Antibody substitutions at a loop and helix surface of acylphosphatase

The acylphosphatase surface covered by this antibody Fv consisted mainly of a loop bearing a phenylalanine, an adjoining helix with charged side chains, and a second loop rich in proline and alanine.

The target sequence was: MVCKRVIVSGVVQGVFFRDSCRAEAAAQGVAGWVRNLPDGTVEAVFEGTPEAVERMVAWARVGPPAASVNGVAVRDEEPGGRGGFEVRPTP

The starting Fv was: VH: QITLKESGPTLVKPTQTLTLTCTFSGFSVSAYRFQASWIRQPPGKALEWLASIFYDDDTFNNPSLKSRLTVTKDTSKNQVVLTMTNMDPVDTATYYCARDGVTRRWELILDVWGQGTLVTVSS VL: DIQMTQSPSSLSTSVGDRVTITCRASQGIKNLLAWYQQKPGKAPKLLIYAASNLQSGVASRFSGSGSGTDFTFTISSLQPEDVATYFCQQNYGFHFTFGQGTKLEIK

Predicted complex (target, then binder):
Amino acid sequence: MVCKRVIVSGVVQGVFFRDSCRAEAAAQGVAGWVRNLPDGTVEAVFEGTPEAVERMVAWARVGPPAASVNGVAVRDEEPGGRGGFEVRPTP
Amino acid sequence: QITLKESGPTLVKPTQTLTLTCTFSGFSVSAYRFQASWIRQPPGKALEWLASIFYDDDTFNNPSLKSRLTVTKDTSKNQVVLTMTNMDPVDTATYYCARDGVTRRWELILDVWGQGTLVTVSS
Amino acid sequence: DIQMTQSPSSLSTSVGDRVTITCRASQGIKNLLAWYQQKPGKAPKLLIYAASNLQSGVASRFSGSGSGTDFTFTISSLQPEDVATYFCQQNYGFHFTFGQGTKLEIK
């Protein structure tokens, strides 16, 4: 089990990024969460097998069709034993 | 089965604030994937997107108008509300609300539109 | 801001004719282009999404093609009920922009 935190930049809000991310995470068996940040970026945490988390990070570099992803910053974190994947509110 | 209806004043004076409501039937404005847009069309001219609102009340405004626009949601009445300040005769247009749908491939579409309401800005 | 330019601005032709309308984006928008029909006094109706996909309930004589910056909308055989204004719209990102429209009339 690994956990990664990502910050996604570009035209990534208002394009169903969070909802498509949740659907992709469910399909990949990845736990965690996704949210918009006030600066226009998207933040997510992915927890799962190394292979599944890498697929989620790869997906995040592309996003849904209407998104234009400029970059994905990735940091490793300790797994928290999460189950499920949620959309969180903008702080 | 899903219908949208715009309501509000049809005549406003210059400098006044316009408030329009869009009432949804057959779909909840609180639904998980709810997104709606306001679009206007000046007589004989192209459509112009004004603003969009999400189920979690995040909003995105047209940058050319963003200080004039506020979009809110009234979940008790199943409505989306547009407020536009400092109206001017150039803002005379038919105002539409539309639902922002999404395809299975996550492609945005404006799949359901209200009939529109003409707002005239005149002394 | 992504500008959408349609051609022609108006068109007059005969029932049964093939109609072609083009739309050009000021920058690449992938296939994220929709076509709408608008009859006088009515709201726009979605016909084509993602450049080439026919919306449910729309007649098969309507079609679309293109990607990137150059897009084409076609009516294979014009019918009397097709008299309307047709708009393209880009949905790449959240700031939707629309073409100025093409008014289609029958001779």

All structures, and all verdicts on binding, were computed rather than measured. H: and L: mark the antibody's heavy and light chains, each numbered sequentially, and unprefixed residues belong to the target. Each round modified the incumbent, the best design so far, and was compared with it.

Round 1. H:p.Asp56Leu greatly reduced predicted binding. The aspartate in CDR-H2 had formed a salt bridge with Arg18 on the helix. Leucine is similar in size but cannot pair with a positive charge, a likely reason why the variant had no reliable docking position.

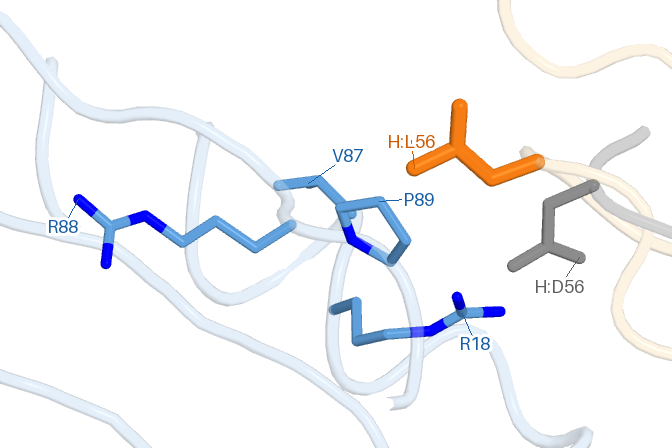
H:p.Asp56Leu near Arg18 and Val87, with the old side chain gray, the new one orange and target residues blue. In every panel, a dashed line is a polar contact in that particular model; the text counts only contacts that most of the models share.

Round 2. With L:p.Gly93Leu, predicted binding was sharply reduced. This CDR-L3 glycine had hydrogen-bonded to Ala66, backbone to backbone. So close an approach may leave little room for a side chain, though the new complex was too uncertain to show a clash.

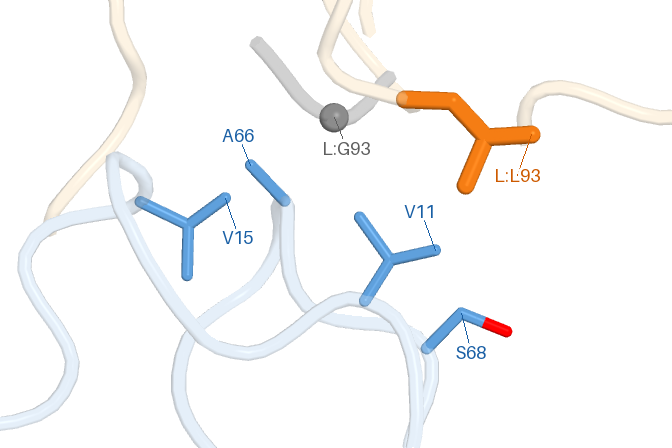
L:p.Gly93Leu with Val11, Val15, Ala66 and Ser68.

Round 3. H:p.Tyr55Phe reduced predicted binding. The CDR-H2 tyrosine had only grazed Asp19 and Val87, and the variant could not be placed with confidence. The lost hydroxyl may have had a polar role, but those faint contacts did not establish one.

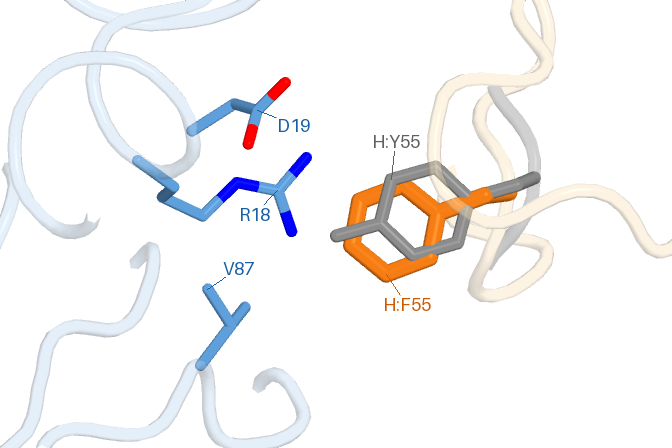
H:p.Tyr55Phe beside Arg18, Asp19 and Val87.

Round 4. H:p.Trp106Gly left predicted binding greatly reduced. From CDR-H3, the tryptophan had lain against Phe16, Asp19, Ser20 and Pro65, spanning both loops and the helix. Glycine offers none of that surface and may loosen CDR-H3 as well. No dependable bound arrangement emerged.

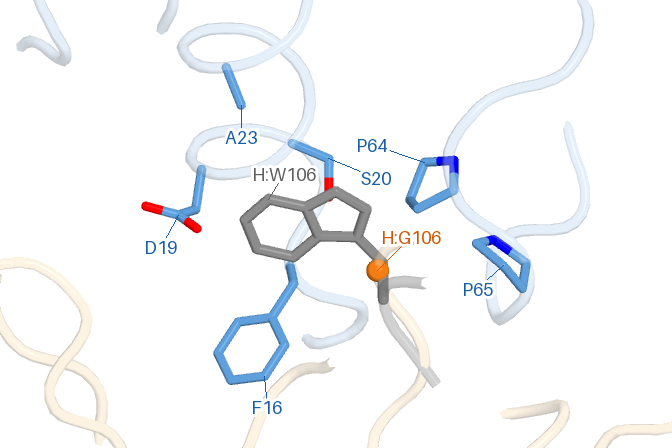
H:p.Trp106Gly among Phe16, Asp19, Ser20 and Pro65.

Round 5. H:p.Leu108Val improved predicted binding and was carried forward. Both side chains rested on Phe16 from CDR-H3. Elsewhere, H:Phe54 reached Phe16 and H:Asp58 gained a salt bridge with Arg18, while H:Tyr32 lost its hydrogen bond to Arg22. The shorter valine perhaps let neighbouring loops settle differently while preserving the hydrophobic contact.

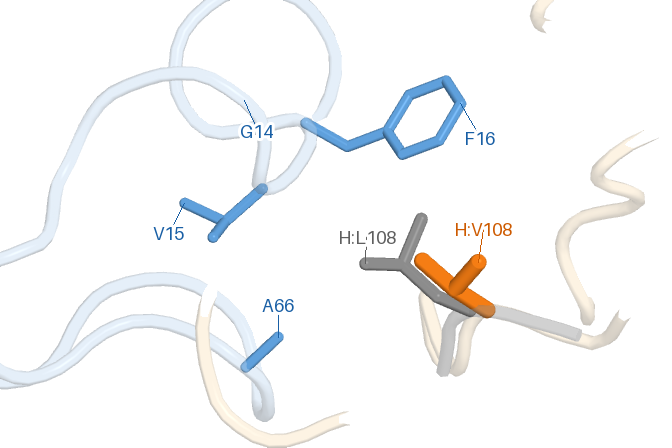
H:p.Leu108Val with Gly14, Val15, Phe16 and Ala66.

Round 6. Together, H:p.Asp58Leu and L:p.Phe94Ile reduced predicted binding. In CDR-H2, leucine gave up the Arg18 salt bridge and a hydrogen bond to Asn36, merely brushing Gln13 and Asn36. In CDR-L3, isoleucine kept the contact with Val11 but lost Gly14. A hydrogen bond from H:Tyr55 to Asp19 also disappeared. Either substitution, or both, could have been responsible.

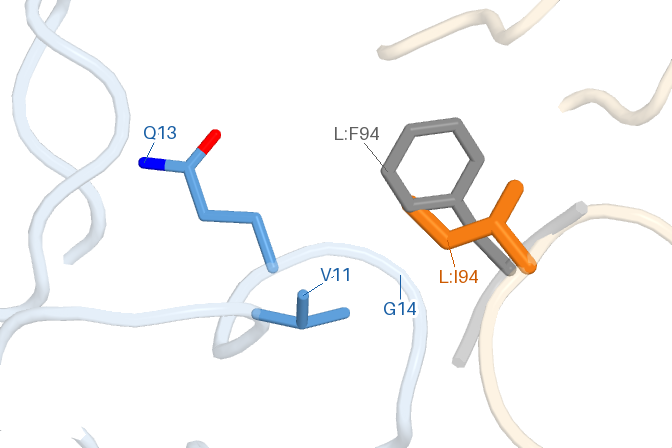
L:p.Phe94Ile beside Val11, Gln13 and Gly14.

Round 7. After L:p.Gly93Tyr, predicted binding was severely reduced. Glycine's backbone bond to Ala66 could not be assessed in the poorly defined new complex. Aliphatic and aromatic replacements had now fared alike, suggesting a need for glycine's small size or backbone freedom.

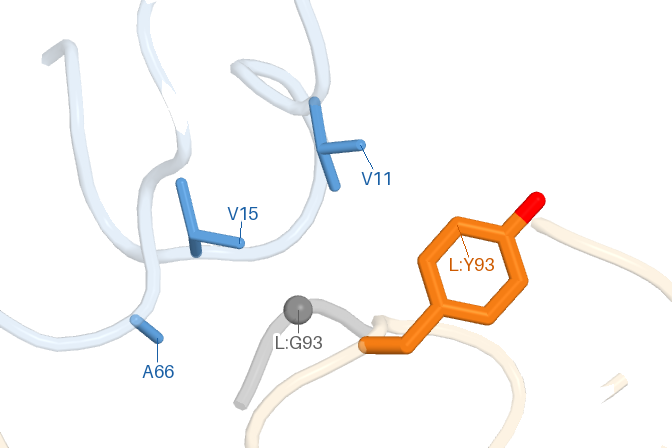
L:p.Gly93Tyr near Val11, Val15 and Ala66.

Round 8. H:p.Tyr32Pro left predicted binding essentially unchanged, and the incumbent stayed. The CDR-H1 tyrosine had leaned on Asp19, whereas proline made no lasting contact. H:Phe54 also drew away from Phe16, and H:Glu107 from Pro65, so these contacts seemed dispensable or were offset.

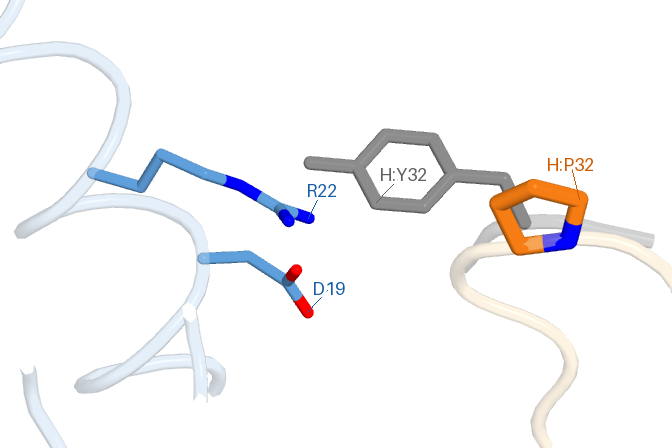
H:p.Tyr32Pro with Asp19 and Arg22.

Round 9. H:p.Trp106Met reduced predicted binding by a wide margin. Methionine still touched Phe16 and Ser20 but no longer Asp19. Hydrophobicity alone was apparently insufficient, perhaps because a thin, flexible chain cannot cover the surface as a broad, rigid indole does.

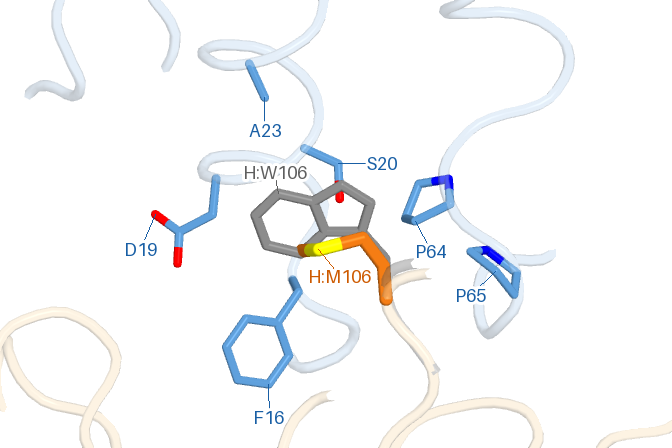
H:p.Trp106Met among Phe16, Asp19, Ser20 and Ala23.

Round 10. With H:p.Tyr55His, predicted binding was about the same, and tyrosine was retained. In this incumbent the tyrosine hydrogen-bonded to Asp19, and histidine did likewise. Set beside the phenylalanine of round 3, admittedly on an earlier background, this suggested that the ring needed a polar group.

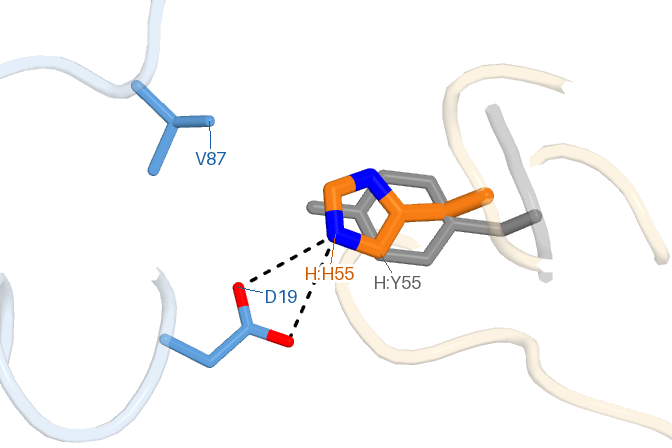
H:p.Tyr55His beside Asp19 and Val87.

Round 11. H:p.Phe60His reduced predicted binding. The CDR-H2 phenylalanine had covered Gln13 and Gly14, but histidine held only Gln13. The H:Tyr55 bond to Asp19, the H:Asp58 bridge to Arg18 and the H:Phe54 contact with Phe16 went too. A smaller, more polar ring may have seated this whole loop less well.

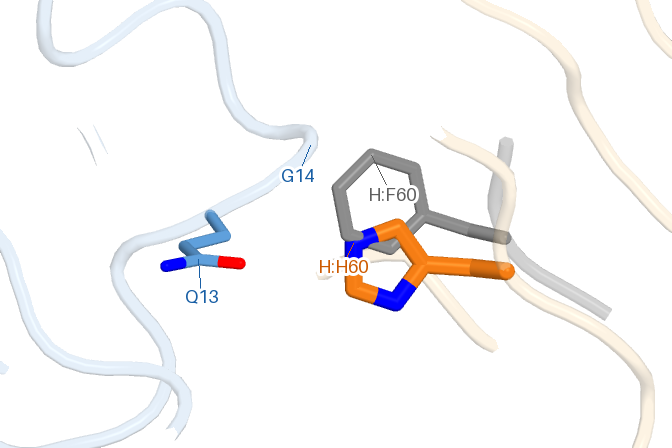
H:p.Phe60His with Gln13 and Gly14.

Round 12. The pair H:p.Gln35Trp and H:p.Trp106Phe greatly reduced predicted binding. The new CDR-H1 tryptophan kept glutamine's contact with Phe16 and added Gly14, while H:Phe106 lost Phe16 and lay along the helix at Asp19, Ser20 and Ala23. A new salt bridge from H:Arg33 to Asp19 did not compensate. The two substitutions' effects could not be separated.

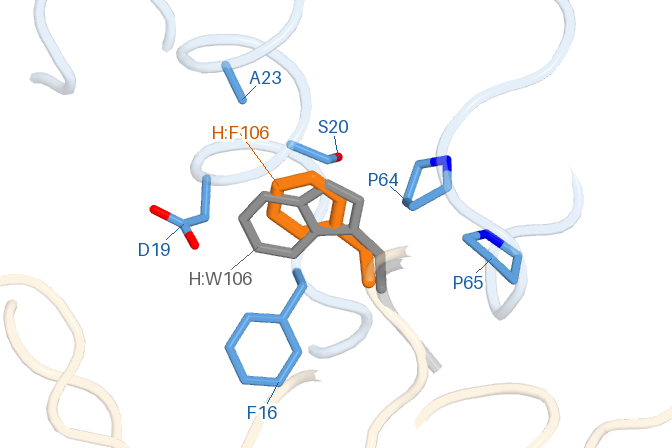
H:p.Trp106Phe among Phe16, Asp19, Ser20 and Ala23.

Round 13. Under H:p.Phe60Leu, predicted binding was strongly reduced. Leucine scarcely reached Gln13 and Gly14, and the same neighbouring interactions vanished as with histidine, although H:Tyr55 gained Val87 and H:Val108 gained Val15. Histidine's milder penalty suggested that a flat ring suits the exposed backbone around Gly14.

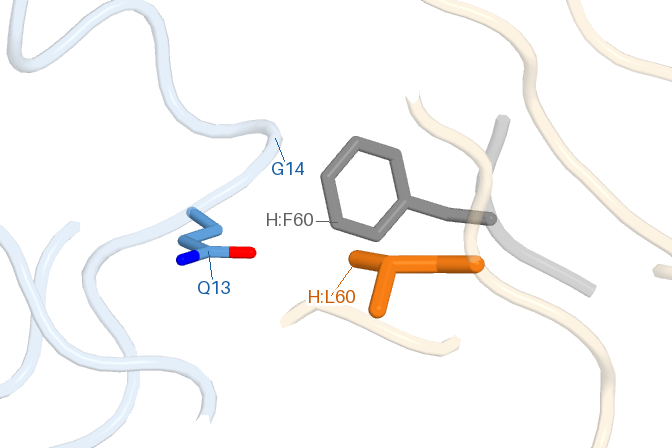
H:p.Phe60Leu beside Gln13 and Gly14.

Round 14. H:p.Asp100Val improved predicted binding, giving a new incumbent. The CDR-H3 aspartate had made no consistent target contact, and valine only skimmed Phe16. Meanwhile H:Phe54 lost Phe16, H:Tyr55 its bond to Asp19, and H:Asp58 its bridge to Arg18. The contacts therefore did not explain the gain. One possibility is that removing a charge near Phe16 made that ring less costly to bury.

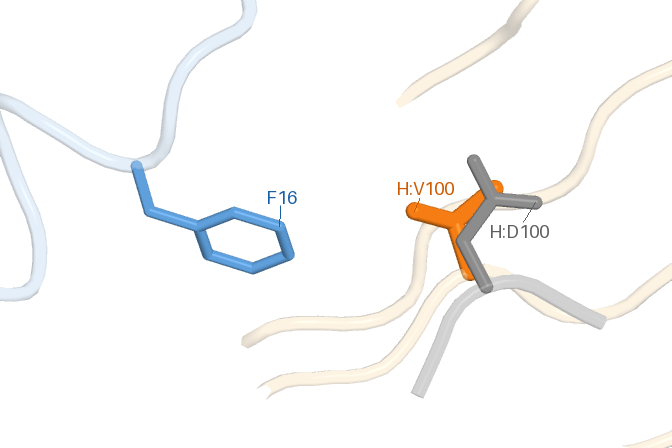
H:p.Asp100Val near Phe16.

Round 15. Combining H:p.Tyr32Pro with H:p.Phe54Ser improved predicted binding, and both were kept. Proline gave up tyrosine's hydrogen bond to Asp19 and its packing against Asp19 and Val87. In CDR-H2, serine traded phenylalanine's Gly14 contact for a light touch on Arg18, and H:Asp58 regained its salt bridge there. Removing the ring may have made room for that pairing. Proline alone had been neutral on an earlier incumbent, but serine was never tested alone, so the credit stayed with the pair.

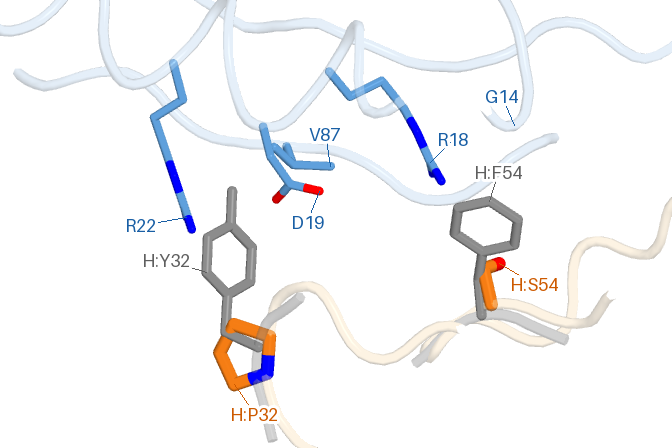
H:p.Tyr32Pro and H:p.Phe54Ser with Gly14, Arg18, Asp19, Arg22 and Val87.

Round 16. H:p.Arg33Gly made no appreciable difference to predicted binding and was not adopted. The CDR-H1 arginine had rested against Asp19, while glycine hardly met Phe16 or Asp19. Despite the complementary charges, the arginine seemed to contribute little overall.

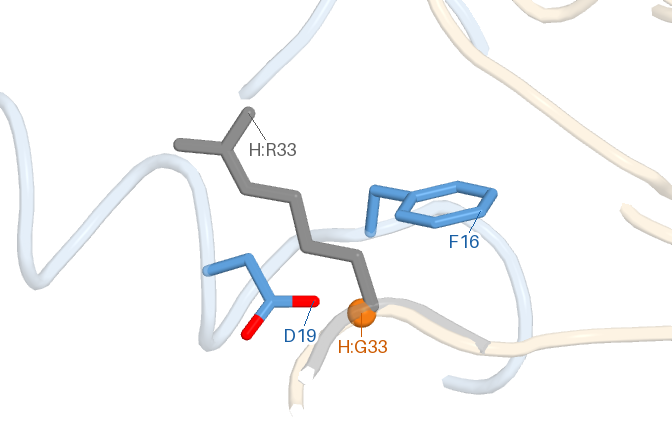
H:p.Arg33Gly beside Phe16 and Asp19.

Round 17. With H:p.Val100Tyr, predicted binding was reduced. Valine by now sat against Phe16, as did tyrosine, but H:Glu107 lost Pro65. That loss had been tolerated in round 8, so crowding by the larger ring was perhaps the likelier cause.

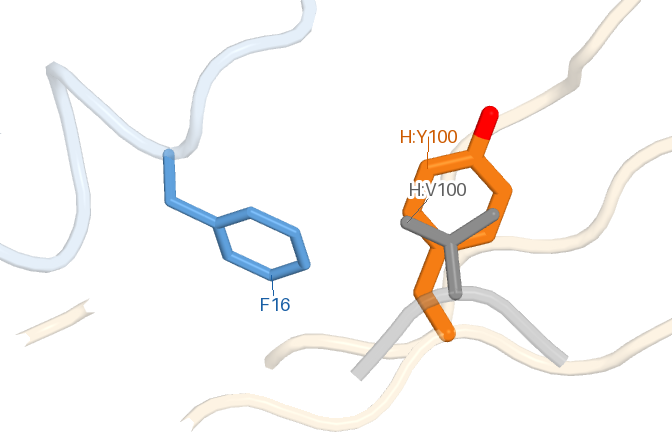
H:p.Val100Tyr near Phe16.

The best design was the incumbent from round 15, carrying H:p.Tyr32Pro, H:p.Phe54Ser, H:p.Asp100Val and H:p.Leu108Val. Its predicted binding was greatly improved over the start, and its interface was modelled with confidence.

Its sequence was: VH: QITLKESGPTLVKPTQTLTLTCTFSGFSVSAPRFQASWIRQPPGKALEWLASISYDDDTFNNPSLKSRLTVTKDTSKNQVVLTMTNMDPVDTATYYCARVGVTRRWEVILDVWGQGTLVTVSS VL: DIQMTQSPSSLSTSVGDRVTITCRASQGIKNLLAWYQQKPGKAPKLLIYAASNLQSGVASRFSGSGSGTDFTFTISSLQPEDVATYFCQQNYGFHFTFGQGTKLEIK

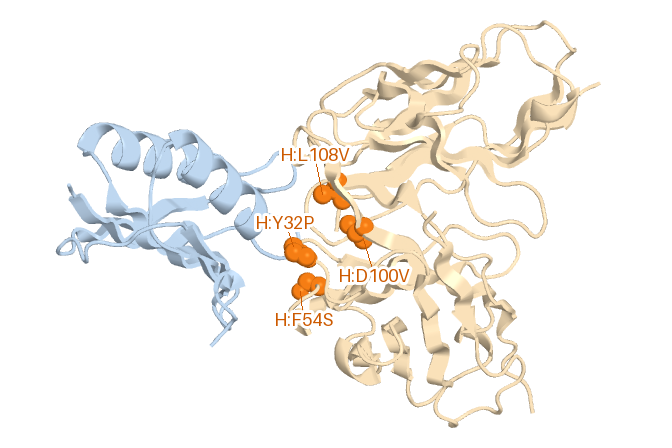
The whole final complex, with the target pale blue, the binder pale orange and side chains that differ from the start as orange spheres.

Against this surface, the predictions favored an uncharged enclosure for Phe16, formed by H:Gln35, valines at H:100, H:102 and H:108, and a tryptophan at H:106 that also reached the helix. They favored aspartate facing Arg18, clearly at H:56 and probably at H:58, along with a hydrogen-bonding ring at H:55 and phenylalanine at H:60 over Gln13 and Gly14. At the proline-rich loop they favored glycine at L:93, flanked by contacts from L:Lys30, L:Leu32 and L:Tyr92 that were never probed by substitution. H:32 and H:33 were more forgiving. The changes to avoid, by these predictions, were bulk at L:93, a smaller side chain at H:106, loss of the phenyl ring at H:60 or the charge at H:56, and an acid or a large ring at H:100.